The binder, a 75-residue minibinder with two helices, covers a surface of bacterial PurS (a subunit of phosphoribosylformylglycinamidine synthase) made largely of two loops. These expose leucine, isoleucine and proline side chains along with stretches of backbone, and the neighbouring helices and strands add several lysines.

Target sequence: MKAVIKVRLKNGILDPQGKTVNNALHHLGFGSINDVRIGKLIELTIKEKKQDVARKKIEEACKKLLTNPIIEDFTYELIED

Starting binder: QEEEEEEDEDEKLAALRFLFREALETFVSFIEIFLESLRDGESSRRARRWYRRQFRFYWEAFVYDFRALARIIFQ

This is the structural model for those sequences.
């Protein structure tokens, strides 16, 4: 089973990298692009047969290691293969 | 007797590497927000309050990352 995890900064948190990228895009002529925010895409394989067990383990991994709950939120999707 | 110890050390090192990178990223972001506040935060009281809030968020995030790192070191 595979998981795709998207980690994003919480609403209201400044993204300094996103702001820097947005400024660079304006200098390159993309003046209509605004509010660039950078996140993390984490792809992994989990050796679980049951979706419920896999979901629980992925949520635990995100809470314990993959995200910083002060400034980040995560979403994930399980892909059966 | 030593196999379990070696596996624990390898796992500790991997977790240390990851958390150290996270702590560095949150600290770098903290510095970048300070630099942004020098450019934008002088424009209004509202801007200064907003940047102070961002400082607090990233400081707390750094402390969180540091505490996670310390927990692994002192296990």
């Amino acid at each position: 089973m595979k998981a795709v995890i998207k980690v994003r900064l919480k609403n209201g948190i400044l993204d300094p990298q996103g702001k820097t990228v947005n400024n660079a895009l304006h200098h390159l002529g993309f003046g209509s692009i605004n509010d660039v925010r950078i996140g993390k895409l984490i792809e992994l394989t989990i050796k679980e047969k049951k979706q419920d067990v896999a979901r629980k383990k992925i949520e635990e991994a995100c809470k314990k290691l993959l995200t910083n709950p002060i400034i980040e939120d995560f979403t994930y999707e399980l892909i059966e293969d | 007797q030593e196999e379990e110890e070696e596996e624990d050390e390898d796992e500790k090192l991997a977790a240390l590497r990851f958390l150290f990178r996270e702590a560095l990223e949150t600290f770098v972001s903290f510095i970048e927000i300070f630099l942004e506040s020098l450019r934008d935060g002088e424009s209004s009281r509202r801007a200064r309050r907003w940047y102070r809030r961002q400082f607090r968020f990233y400081w707390e995030a750094f402390v969180y990352d540091f505490r996670a790192l310390a927990r692994i070191i002192f296990q």

All structures and changes in binding here are predicted, and none is measured. Each step mutates the best design so far.

## Step 1: position 68

With A to R at position 68, predicted binding to the target is enhanced. The alanine, on helix 2, has no lasting contact. Arginine hydrogen bonds to the backbone of target K64, L65 and T67 and rests against target L65. Its long, positive side chain probably suits the carbonyls exposed where a target helix ends. R68 is carried forward.

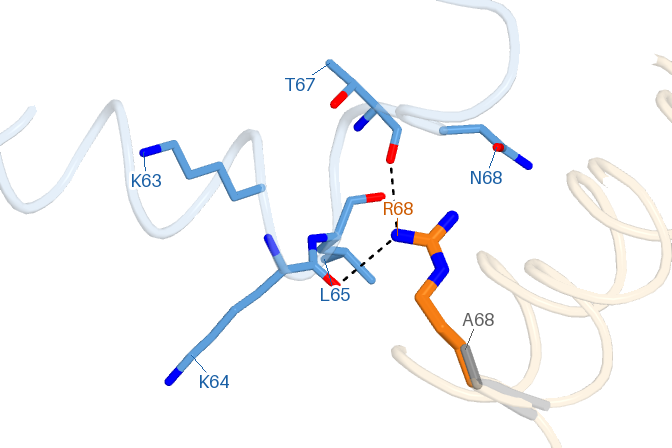
A to R at position 68 near target K64, L65 and T67, with the old side chain gray, the new one orange and target residues blue. The close-ups each come from a single predicted structure, whose polar contacts are dashed; the description keeps to bonds found in a majority of the models.

## Step 2: positions 22 and 36

The variant with E to Q at position 22 and E to A at position 36 shows essentially no change in computed affinity. On helix 1, Q22 replaces a salt bridge to target K40 with a hydrogen bond. A36 gives up both packing and a salt bridge with target K19, which hydrogen bonds to binder Y51 instead. Neither salt bridge seems essential, and the pair is not kept.

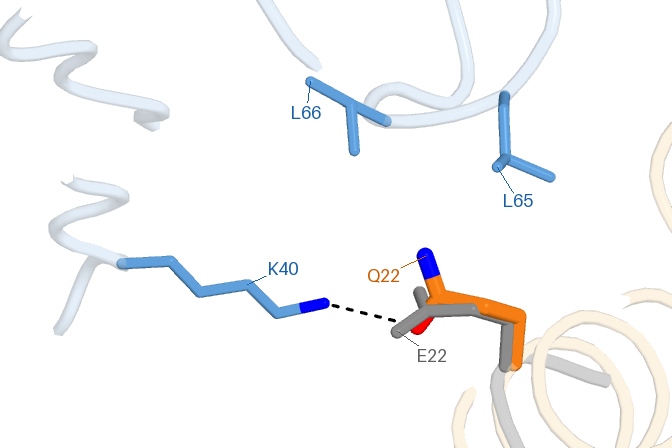
E to Q at position 22, with target K40, L65 and L66.

## Step 3: positions 51 and 58

With Y to L at position 51 and Y to K at position 58, modelled binding is about as strong as in the best design so far. Binder Y51 only grazes the target, so it has little to lose. K58 loses the ring's packing on target I13 and I71 but still hydrogen bonds to the backbone of target L14, which may help it get by. Neither mutation is kept.

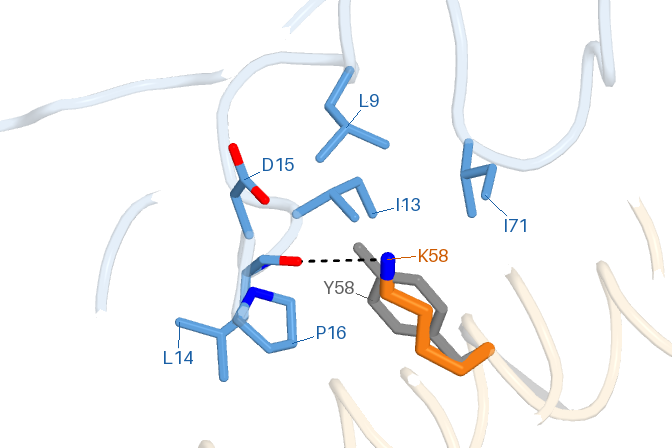
Y to K at position 58, with target I13, L14 and I71.

## Step 4: position 65

Predicted affinity declines with D to K at position 65. The aspartate hydrogen bonds to target N68, whereas lysine lies against that residue and bonds to the backbone of target L65. Nearby, binder Y64 loses contact with target N68, and binder R68 loses its bond to target T67. A long cation one turn from R68 plausibly unsettles this network, so D65 stays.

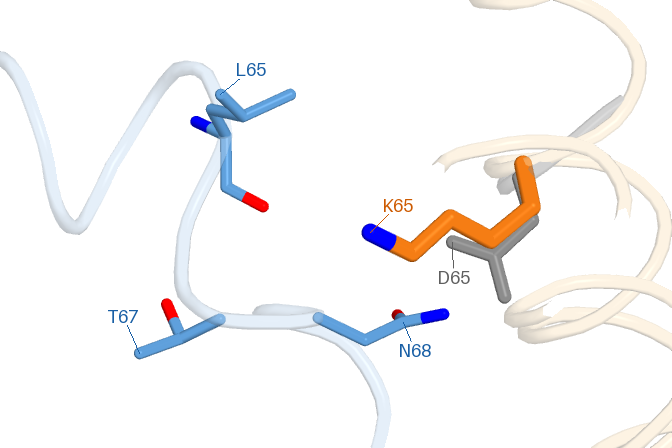
D to K at position 65, with target L65, T67 and N68.

## Step 5: positions 58 and 65

The model says Y to I at position 58 plus D to S at position 65 greatly weakens the interface. S65 still hydrogen bonds to target N68. I58 touches target I71 but loses target I13, and its side chain cannot bond to the target L14 backbone. The salt bridge from binder E22 to target K40 also goes. The contacts point toward position 58, though neither mutation is tested alone, and both are dropped.

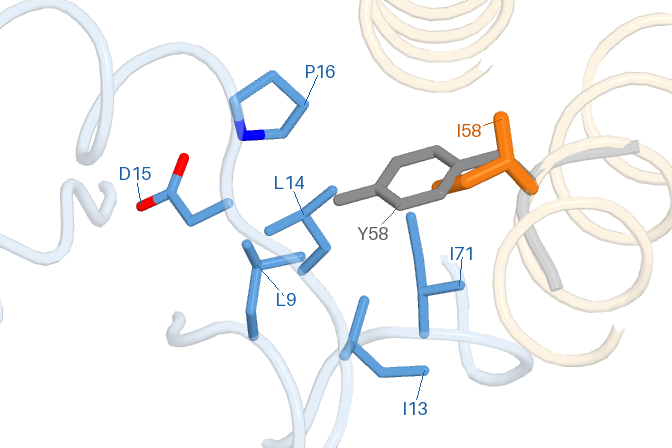
Y to I at position 58, with target I13, L14 and I71.

## Step 6: positions 61 and 64

With A to K at position 61 and Y to E at position 64, predicted binding is sharply diminished. Binder A61 fits against target I70 and I71 while its backbone bonds to target N68, and lysine loses that bond and the I70 contact. Binder Y64 covers target N68, P69 and I70, which glutamate hardly reaches. Two charges seem a poor match for this close, mostly nonpolar patch, and the pair is discarded.

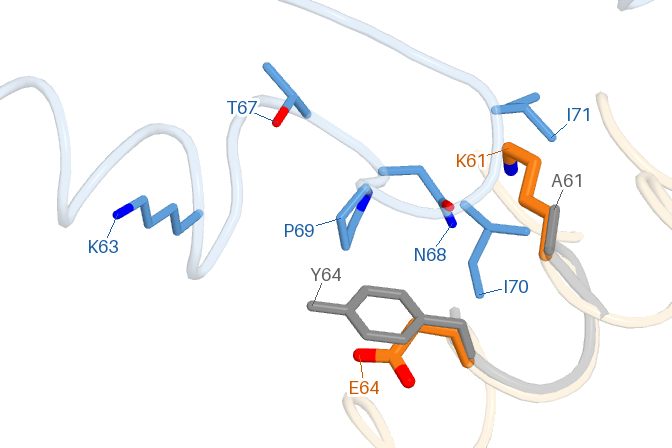
A to K at position 61 and Y to E at position 64, with target N68, P69, I70 and I71.

## Step 7: positions 19 and 33

The variant with L to N at position 19 and I to S at position 33 loses computed affinity. N19 only brushes target L65, where leucine packs, and S33 keeps target P16 but lets go of target L14. Several neighbouring contacts shift too. The likely cost is less hydrophobic cover from helix 1, at either site or both, and neither mutation is kept.

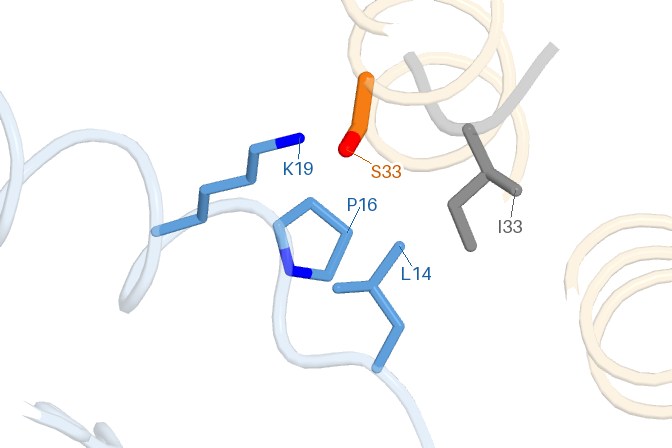
I to S at position 33, with target L14, P16 and K19.

## Step 8: positions 33 and 73

With I to V at position 33 and I to L at position 73, modelled binding is stronger than in the best design so far. Valine keeps isoleucine's contacts with target L14 and P16, and binder Y58 now reaches target P16 too. Position 73 has no stable contact either way. A smaller residue at 33 may let the surfaces settle together, but the effects cannot be separated. Both mutations are carried forward.

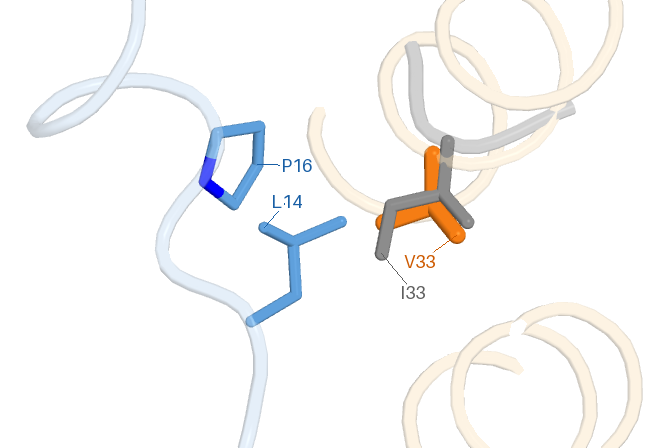
I to V at position 33, with target L14 and P16.

## Step 9: positions 3 and 4

Predicted affinity holds level with E to G at position 3 and E to D at position 4. Both sit at the start of helix 1, away from the target. Binder Y58 slips off target P16 at no evident cost, so that contact alone is unlikely to explain step 8. The pair is not adopted.

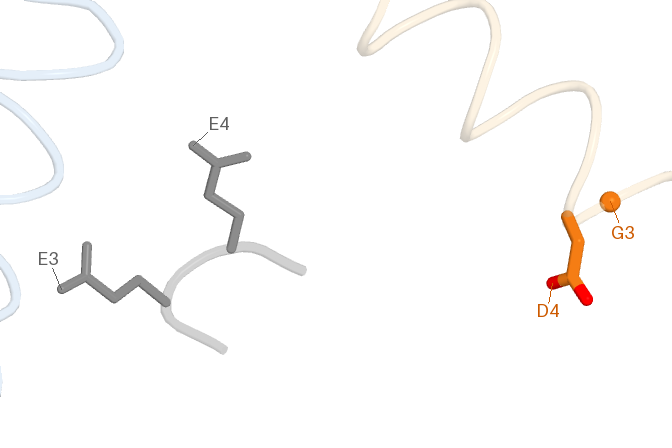
E to G at position 3 and E to D at position 4, with the old binder overlaid on the new pose and no target residue nearby.

## Step 10: position 22

The model says E to K at position 22 leaves binding about the same. The salt bridge to target K40 goes, but lysine forms another with target E72 and leans on target T67. With a partner of each sign in reach, this position apparently accepts either charge. E22 stays.

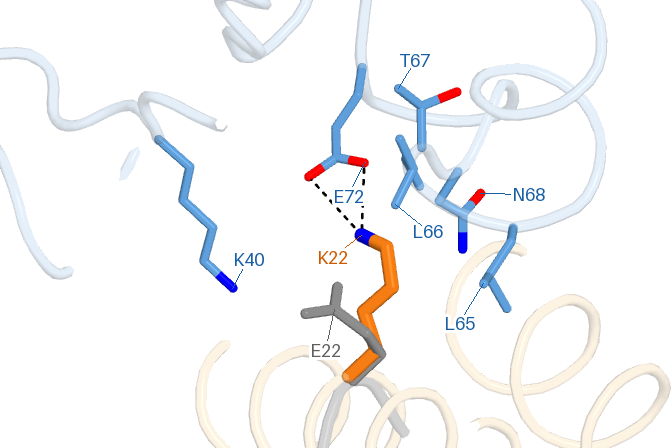
E to K at position 22, with target K40, T67 and E72.

## Step 11: positions 3 and 57

With E to A at position 3 and F to M at position 57, predicted binding appears unaffected. Position 3 remains out of contact. The flexible methionine keeps phenylalanine's packing on target I13 and adds target I70, suggesting that an aromatic ring is unnecessary here. Neither mutation is kept.

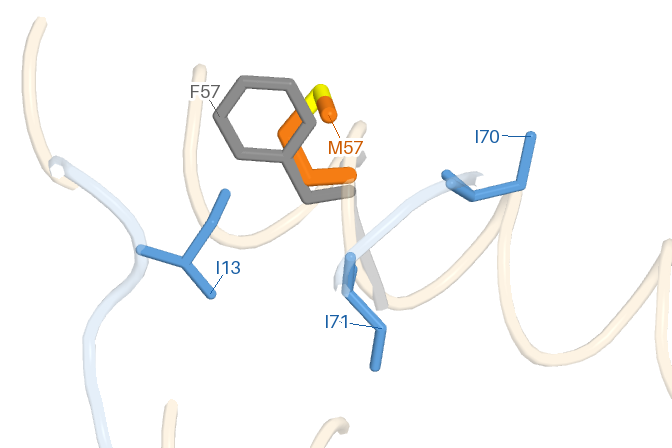
F to M at position 57, with target I13, I70 and I71.

## Step 12: positions 18 and 36

The variant with F to L at position 18 and E to L at position 36 shows no real change in computed affinity. L18 still covers target L65. L36 gives up the salt bridge to target K19 but lies against both that lysine and target P16, which agrees with step 2 that this charge pair is dispensable. The variant is set aside.

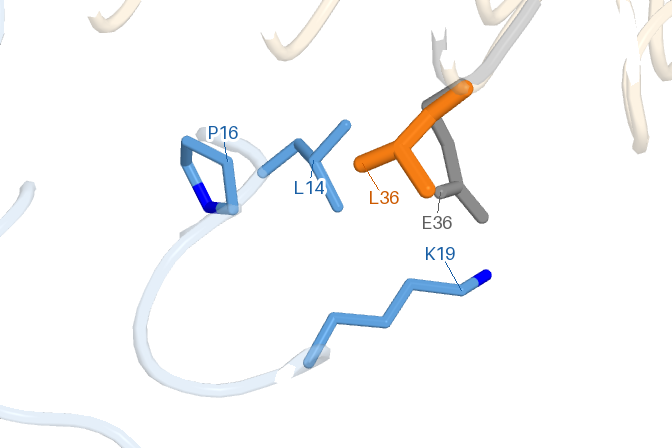
E to L at position 36, with target L14, P16 and K19.

## Step 13: position 4

With E to P at position 4, expected binding matches that of the best design so far. Neither residue engages the target. Proline usually disrupts a helix, but probably does little harm in the first turn. E4 is retained.

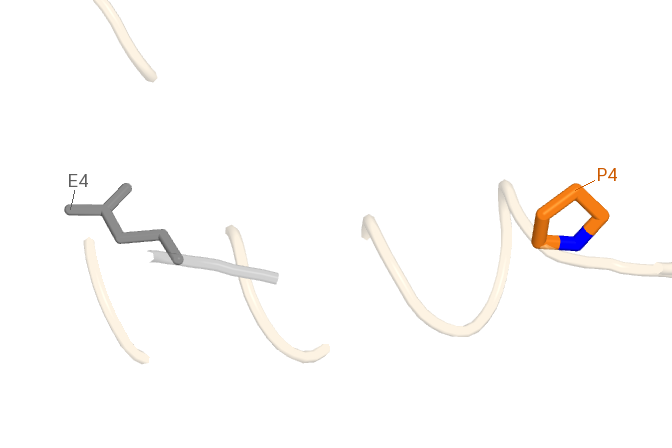
E to P at position 4, with the old binder overlaid on the new pose and no target residue nearby.

## Step 14: positions 3 and 60

Predicted affinity barely moves with E to G at position 3 and E to R at position 60. Position 3 again contacts nothing. Arginine packs against target I70, which the glutamate only skims, but the added contact brings no evident benefit. Neither is kept.

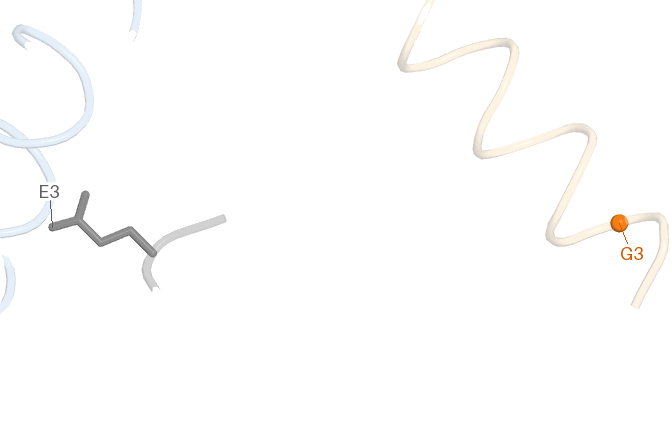
E to G at position 3, with the old binder overlaid on the new pose and no target residue nearby.

## Step 15: position 54

The model says Q to E at position 54 weakens the interface. This helix 2 glutamine hydrogen bonds to the backbone of target G12 and L14. Glutamate keeps the L14 bond and the packing on target I13 and L14, but loses the G12 bond. The likely reason is that an amide both donates and accepts hydrogen bonds, while a carboxylate only accepts. Q54 stays.

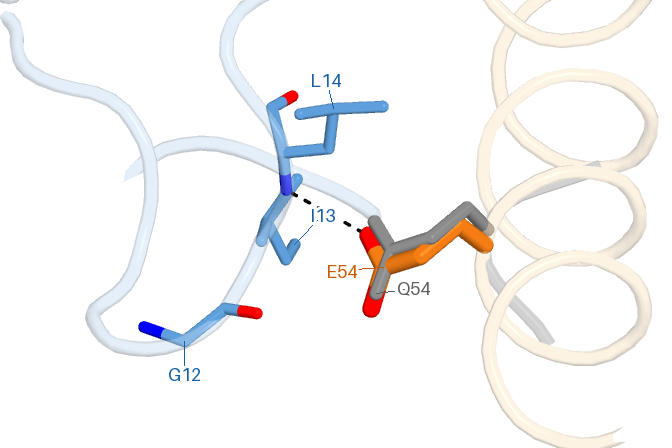
Q to E at position 54, with target G12, I13 and L14.

## Step 16: positions 3 and 58

With E to Y at position 3 and Y to R at position 58, predicted binding is diminished. Position 3 stays clear of the target, so suspicion falls on R58, which keeps the target L14 backbone bond and I71 contact but loses target I13 and P16. Yet lysine also sheds packing in step 3, in a different background, without a penalty, and the contacts don't explain the difference. Both mutations are dropped.

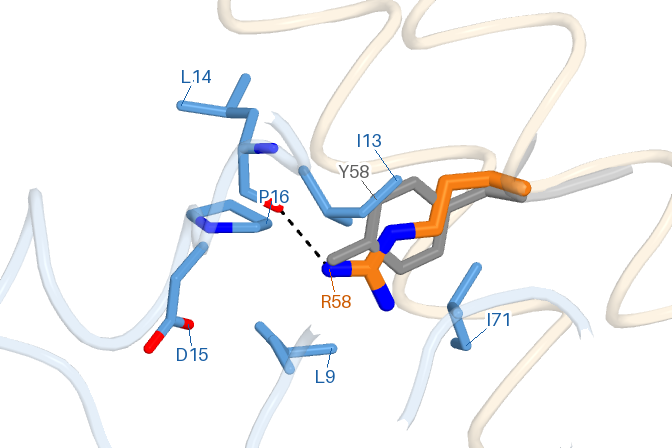
Y to R at position 58, with target I13, L14, P16 and I71.

## Step 17: positions 57 and 74

The variant with F to I at position 57 and F to A at position 74 gains computed affinity. I57 only lightly touches target I13, I70 and I71, and position 74 has no lasting contact before or after, so the direct contacts don't account for it.

Elsewhere, binder F30 takes over target L14 from binder V33, which gains target K19, and binder R68 adds a bond to the target K63 backbone. Binder E25 and E32 lose their contacts with target K40 and P16, respectively. Removing bulk may let the helices reseat, and both mutations are kept.

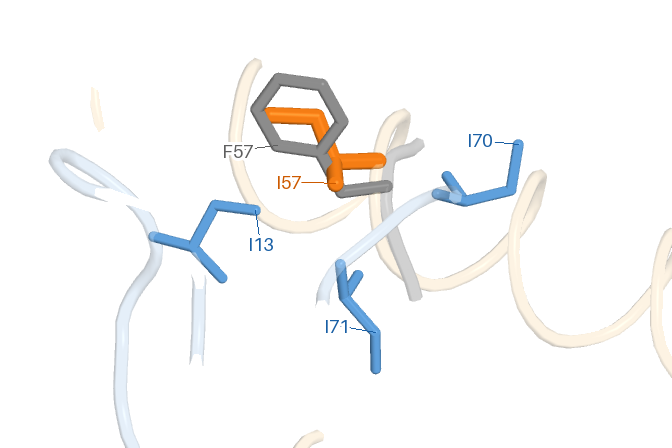
F to I at position 57, with target I13, I70 and I71.

## What the predictions favor

The best design overall comes from step 17. It carries R68, V33, L73, I57 and A74, has a confidently modelled interface, and is predicted to bind far better than the start.

Final binder: QEEEEEEDEDEKLAALRFLFREALETFVSFIEVFLESLRDGESSRRARRWYRRQFRIYWEAFVYDFRRLARILAQ

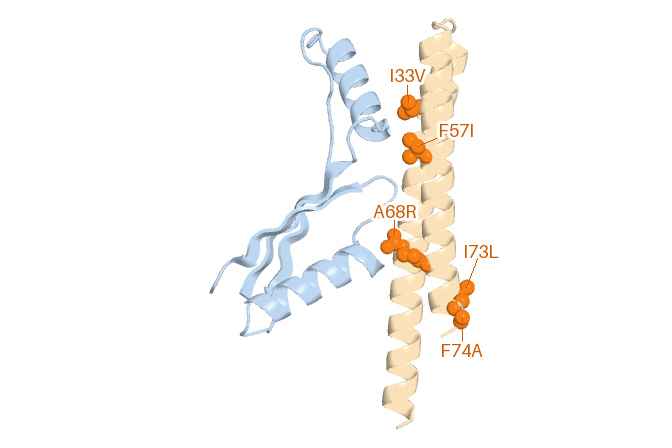
The final complex, with the target pale blue, the binder pale orange and side chains that differ from the start as orange spheres.

The predictions favor a helix 2 that hydrogen bonds to the target's exposed backbone while covering its nonpolar loops. Single mutations support arginine at 68 for the backbone around target K64 and T67, glutamine over glutamate at 54 for target G12 and L14, and aspartate over lysine at 65 for target N68. Paired mutations suggest, less directly, a tyrosine at 58 that both packs and hydrogen bonds, a small residue at 61, and an aromatic at 64 over target P69 and I70. Position 57 does not seem to need a ring.

On helix 1, the predictions favor hydrophobic side chains at 19 and 33, facing target L65 and P16. The charges at 22 and 36 are negotiable, and positions 3 and 4 appear to offer little. Avoid making 19 and 33 both polar, putting charges at 61 and 64 together, or giving up the hydrogen bond donors at 54 and 58.